Designing a minibinder against a TfoX N-terminal domain protein

The target is a TfoX N-terminal domain-containing protein from a Cytophagales bacterium, and the sequence used here may be just one domain of it. The binding site is mostly loops, with a few strand residues alongside.

Target sequence: MTSPSEVLASIAEQQPDVYKLGKTFGNPCLKLVSTNKVPVMAREASIVLKLPQETINMLLKEEGNRMYIPMTGKPMKEWLEVPDTYAHRWEALIGEATAFIQTS

Starting binder, a 74-residue minibinder: MNREEVKEALRSLPQKTLEAIADELSGFPAVKEIMISFIEVDMSPDEFVEQLEAVPDPAAVRRILRLIFRYRNR

The target's loops contribute Phe25, Lys37, Val38 and a stretch from Tyr68 to Lys77, while its strands supply Lys23, Thr24, Lys50 and Trp79. The binder faces them with helices 3 and 4 and the loop between. Each design mutates the best binder so far, called the parent, and is compared with it. All structures and binding outcomes here are computational estimates, and none has been measured.

What does p.Glu40Lys do? In binder helix 3, Glu40 hydrogen-bonds to the target's Thr24. Reversing its charge is expected to reduce affinity, so the parent stays. The lysine bonds to the backbone of target Lys23 instead and sits close to target Lys31. Losing the Thr24 bond and bringing two positive charges together probably both hurt.

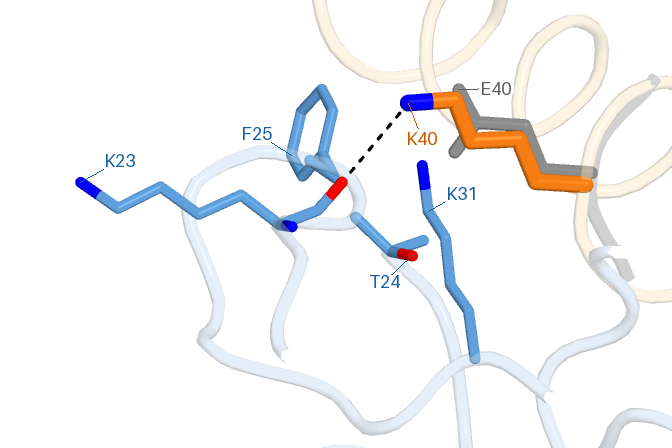
p.Glu40Lys near target Lys23, Thr24, Phe25 and Lys31, with the old side chain gray, the new one orange and target residues blue. Dashes in these pictures mark polar contacts in a single prediction; some don't hold up in repeat predictions, and the text doesn't count them.

What about p.Phe48Val, in helix 4? The binder's Phe48 makes no consistent contact with the target. This mutation is expected to enhance affinity, and the design becomes the parent. Valine has no lasting contact either, so the contacts don't explain the gain. A smaller side chain may change how the binder's own helices settle.

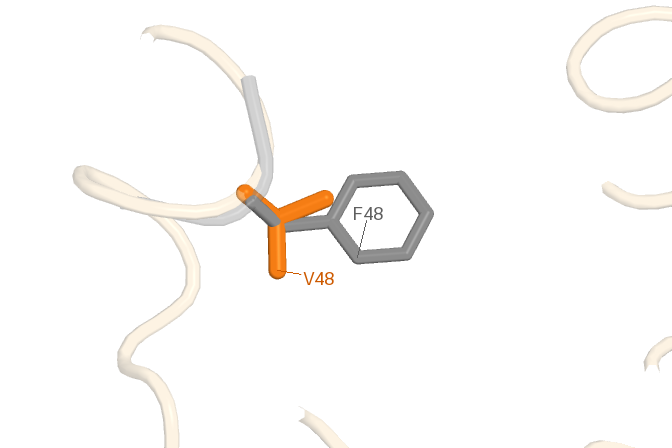
p.Phe48Val, with no target residue close enough to be drawn.

How does p.Ala54Leu fare? Ala54, in binder helix 4, rests against the target's Lys74. Leucine is expected to reduce affinity sharply and is dropped. It still meets Lys74, which gains a salt bridge with binder Glu50, but binder Lys32 leaves target Phe25 and binder Gln51 loses its bond to the target's Pro75 backbone. The extra bulk seems to disturb the fit well beyond its own position.

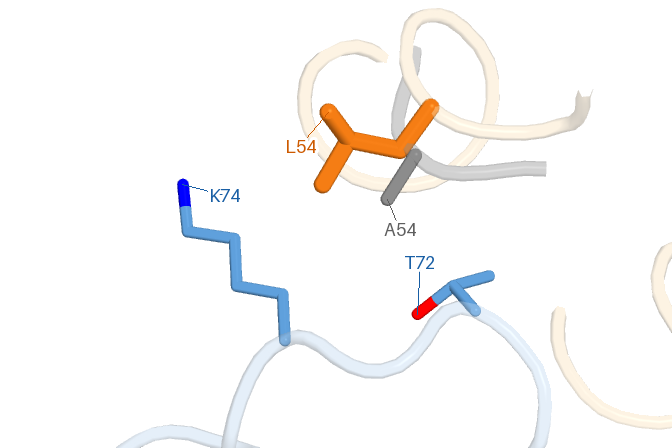
p.Ala54Leu beside target Thr72 and Lys74.

What follows from p.Glu33Leu? Glu33, in binder helix 3, lies against target Phe25 and Pro70 and hydrogen-bonds to Tyr68 and the backbone of Met71. A large reduction in affinity is expected, and the parent stands. Leucine keeps the packing but cannot make those hydrogen bonds, which is the likely cost. Binder Lys32 and Gln51 also lose their packing on target Phe25 and Thr72, respectively.

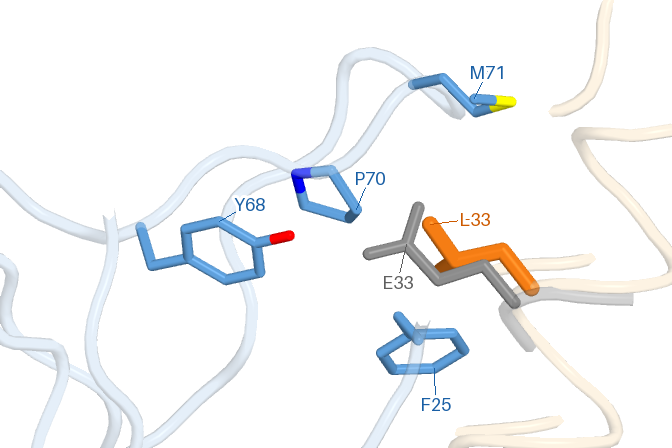
p.Glu33Leu among target Phe25, Tyr68, Pro70 and Met71.

And p.Glu33Trp? This puts a broad aromatic ring in place of the same glutamate, with its packing and its bonds to target Tyr68 and Met71. Here too the mutation is expected to reduce affinity greatly, and it is set aside. Tryptophan spreads over target Phe25, Pro70, Met71, Thr72 and Met76, yet makes neither bond. More contact surface apparently cannot replace well-placed polar interactions.

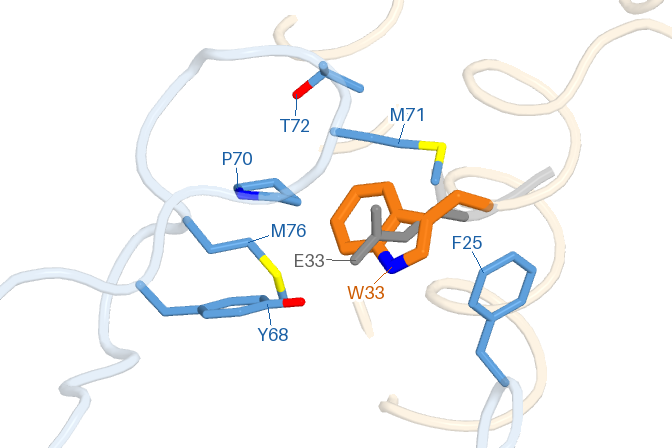
p.Glu33Trp with target Phe25, Tyr68, Pro70, Met71, Thr72 and Met76.

What happens with p.Gln51Phe? From binder helix 4, Gln51 nestles against target Thr72 and Lys74, hydrogen-bonding to Thr72 and the backbone of Lys74 and Pro75. Phenylalanine is expected to reduce affinity and is not kept. The binder shifts, and the ring lands on target Phe25, Pro70, Met71, Thr72 and Met76. Helix 3 finds new contacts with target Phe25 and Lys37, but binder Pro29 and Ala30 leave Met71, and Lys32 leaves Phe25. The glutamine's amide probably helps hold the original pose.

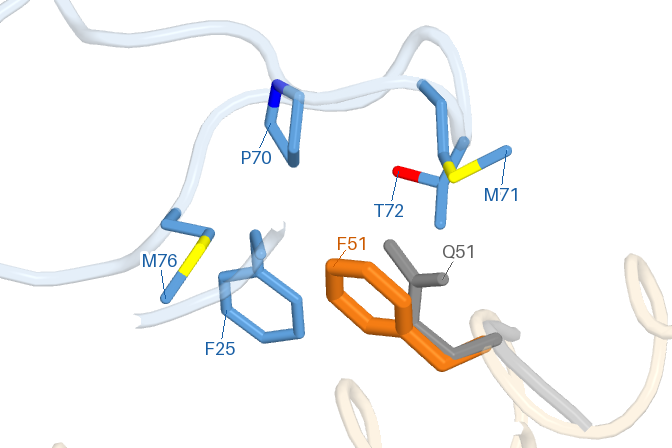
p.Gln51Phe, with the old binder laid onto the new pose, near target Phe25, Pro70, Met71, Thr72 and Met76.

Where does p.Glu47Gln lead? Glu47, in binder helix 4, leans on target Lys77 and hydrogen-bonds to its backbone. Though similar in shape, glutamine is expected to reduce affinity substantially, so glutamate stays. The backbone bond survives, but the packing on Lys77 goes. Elsewhere, binder Glu33 replaces Ala30 in packing against target Met71, and the backbone of binder Asp42 bonds to target Lys50. Negative charge may matter beside this lysine-bearing loop, even without a direct salt bridge.

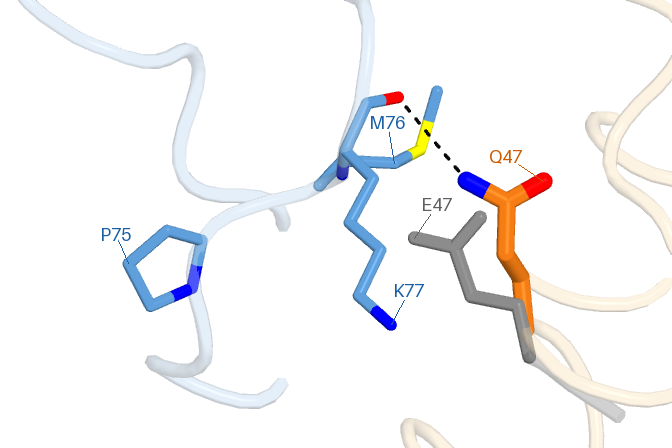
p.Glu47Gln beside target Pro75, Met76 and Lys77.

What is the effect of p.Glu40Tyr? In the current parent, binder Glu40 both touches and hydrogen-bonds to target Thr24. Tyrosine is expected to reduce affinity by a wide margin and goes no further. It only grazes target Val38, and binder Val41 loses its hold on that residue, although binder Glu47 gains contact with target Met76. As with lysine, the Thr24 bond and the negative charge are gone, suggesting that one or both are valuable.

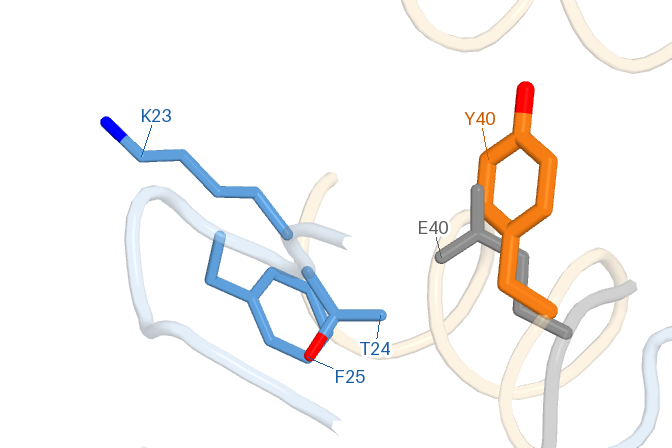
p.Glu40Tyr near target Lys23, Thr24 and Phe25.

How about p.Glu33Ser? A small polar residue replaces the binder glutamate that reaches target Phe25, Tyr68, Pro70 and Met71. The design is expected to reduce affinity, though less severely than leucine or tryptophan, and the parent remains. Serine just brushes Phe25 and Met71, while binder Ala30 and Lys32 lose their contacts with Met71 and Phe25, respectively. It is probably too short to make the glutamate's hydrogen bonds.

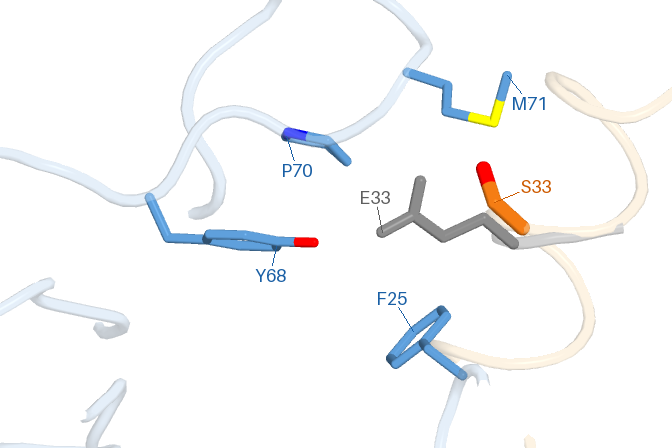
p.Glu33Ser among target Phe25, Tyr68, Pro70 and Met71.

What comes of p.Glu50Leu? Glu50, in binder helix 4, forms a salt bridge with target Lys77. With leucine, a reduction in affinity is expected, and the mutation is discarded. The new side chain lies against target Lys74 instead. That nonpolar contact seems a poor trade for a polar link to Lys77.

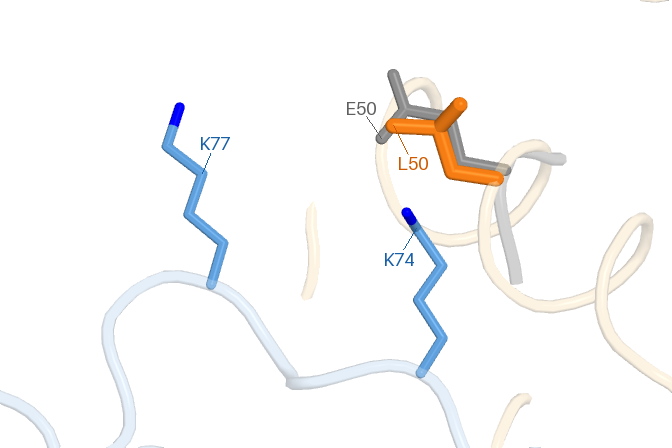
p.Glu50Leu near target Lys74 and Lys77.

What does p.Val41Leu bring? Val41 sits in the binder loop between helices 3 and 4, against target Val38 and Trp79. Leucine is expected to enhance affinity, and this design, which also carries Val48, becomes the parent. Its partners are still Val38 and Trp79, so the longer hydrophobic side chain probably fills the same nonpolar patch more snugly.

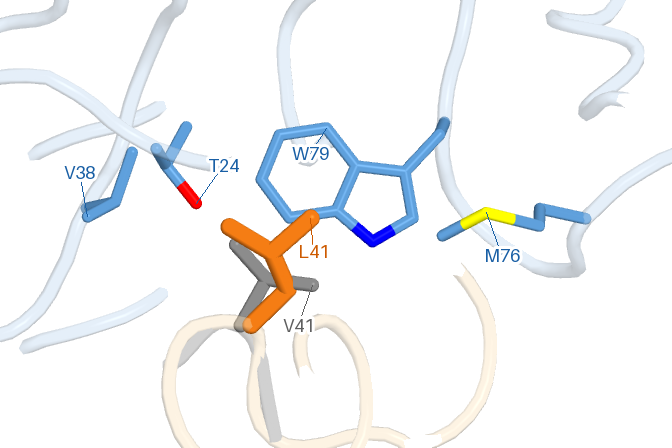
p.Val41Leu with target Thr24, Val38, Met76 and Trp79.

And p.Leu41Gln? This swaps the binder's new leucine, resting on target Val38 and Trp79, for a polar residue of similar size. A steep reduction in affinity is expected, so leucine stays. The binder can no longer be placed reliably on the target, leaving no trustworthy contacts to describe. An amide is presumably a poor match for a patch that suits valine and leucine.

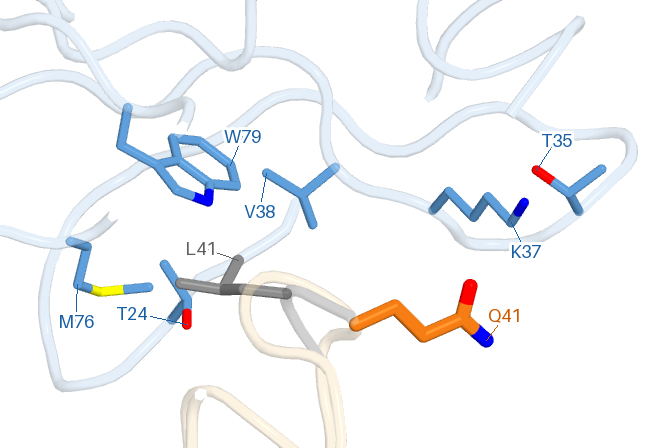
p.Leu41Gln near target Thr24, Lys37, Val38, Met76 and Trp79.

What happens next door with p.Asp42Gly? In the same binder loop, Asp42 makes a salt bridge with target Lys37. Affinity is expected to stay about the same, and the parent is retained. Glycine loses the bridge and only skims target Lys50, while binder Ser37 gains contact with target Met76 and binder Leu41 with Thr24. Either the bridge contributes little or the new packing offsets its loss.

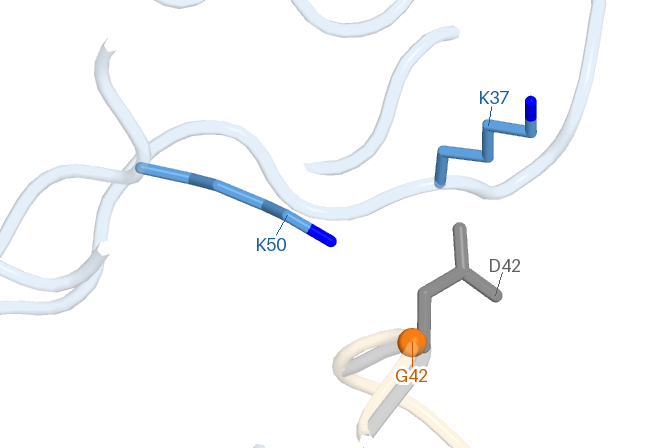
p.Asp42Gly near target Lys37 and Lys50.

How does p.Val55His compare? Val55, in the binder loop after helix 4, touches target Thr72 in the current parent. Histidine is expected to leave affinity essentially unchanged and is not adopted. It also touches Thr72, while binder Gln51 loses its packing there and binder Ile34 picks up target Pro70. This position appears to have room for a larger, more polar residue.

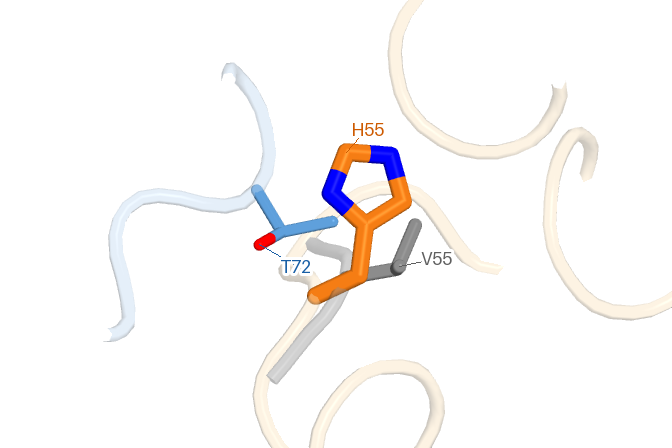
p.Val55His beside target Thr72.

What about p.Glu33Asp? This keeps the charge but shortens the binder side chain that bonds to target Tyr68 and the Met71 backbone. The mutation is expected to reduce affinity heavily, and Glu33 remains. Aspartate touches target Phe25 and Met71 but makes neither bond, and binder Leu41 gains contact with Phe25 as Lys32 loses it. Every substitution tried here loses those bonds, suggesting that the glutamate's reach matters along with its chemistry. The contacts don't explain why serine costs less than the others.

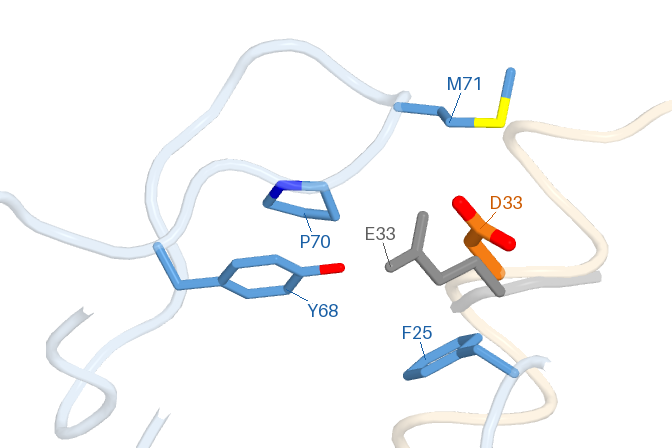
p.Glu33Asp among target Phe25, Tyr68, Pro70 and Met71.

What does p.Glu50Gln do? It neutralizes the binder glutamate that forms a salt bridge with target Lys77. Little change in affinity is expected, and the parent carries on. Glutamine hydrogen-bonds to Lys77 instead. Taken with the leucine result, this suggests that position 50 needs a polar link to the lysine, but not necessarily a charge.

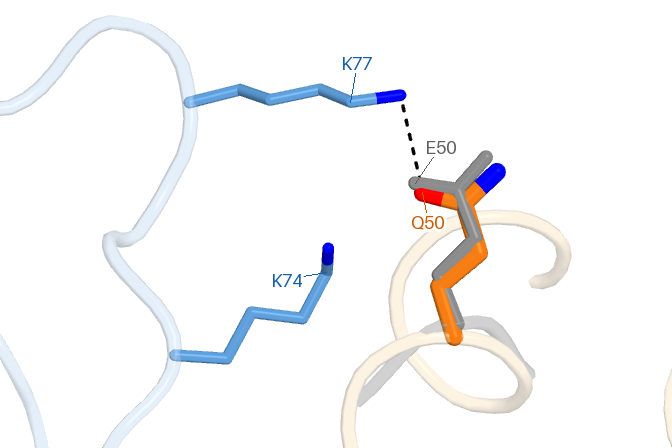
p.Glu50Gln near target Lys74 and Lys77.

How does p.Met43Gln turn out? Met43, in the binder loop before helix 4, lies against target Met76. Glutamine is expected to reduce affinity and is left behind. It still touches Met76, but binder Glu47 loses its bond to the target's Lys77 backbone, and binder Val55 comes away from target Thr72. A nonpolar partner for Met76 may help seat the helix that follows.

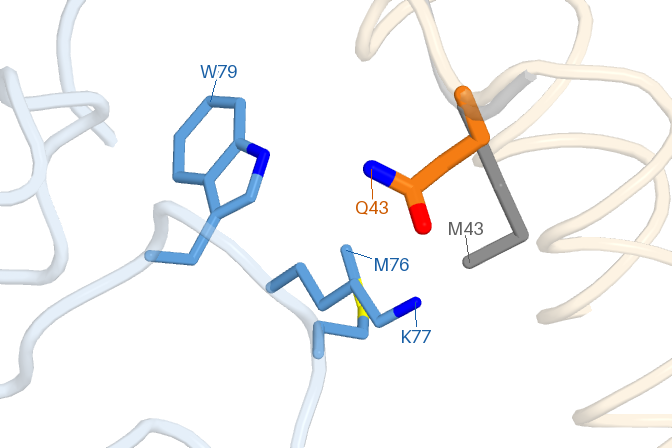
p.Met43Gln with target Met76, Lys77 and Trp79.

The best design overall is p.Val41Leu + p.Phe48Val. It is expected to enhance affinity greatly over the starting binder, and its interface is predicted with confidence.

Final sequence: MNREEVKEALRSLPQKTLEAIADELSGFPAVKEIMISFIELDMSPDEVVEQLEAVPDPAAVRRILRLIFRYRNR

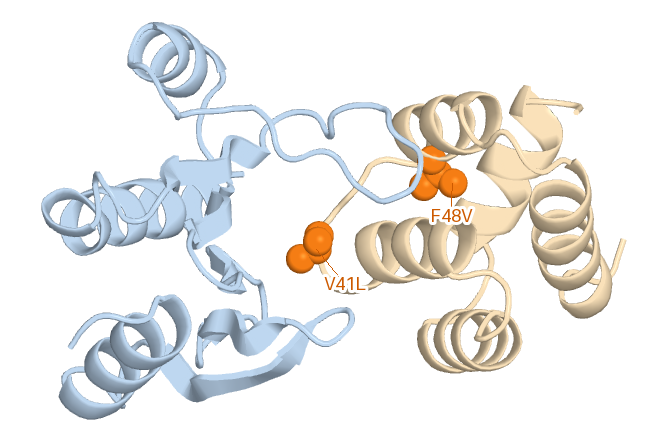
The whole final complex, with the target pale blue, the binder pale orange and the side chains that differ from the start as orange spheres.

For this target, the predictions favor a binder that combines precise polar contacts with hydrophobic packing. On the polar side, they favor binder Glu33 reaching target Tyr68 and the Met71 backbone, Glu40 at Thr24, Glu47 beside Lys77, and Gln51 bonding to Thr72 and the nearby backbone. Binder position 50 can be glutamate or glutamine, both of which engage target Lys77.

On the nonpolar side, they favor binder Leu41 on target Val38 and Trp79, Met43 on Met76, and a small Ala54 against Lys74. Valine is preferred to phenylalanine at binder position 48, for reasons the contacts don't reveal. Positions 42 and 55 look more forgiving, though each has seen only one substitution.

The predictions argue against trading the binder's hydrogen bonds for hydrophobic bulk, shortening Glu33, neutralizing Glu47, putting positive charge at position 40 near target Lys31, enlarging Ala54 to leucine, or making positions 41 and 43 polar.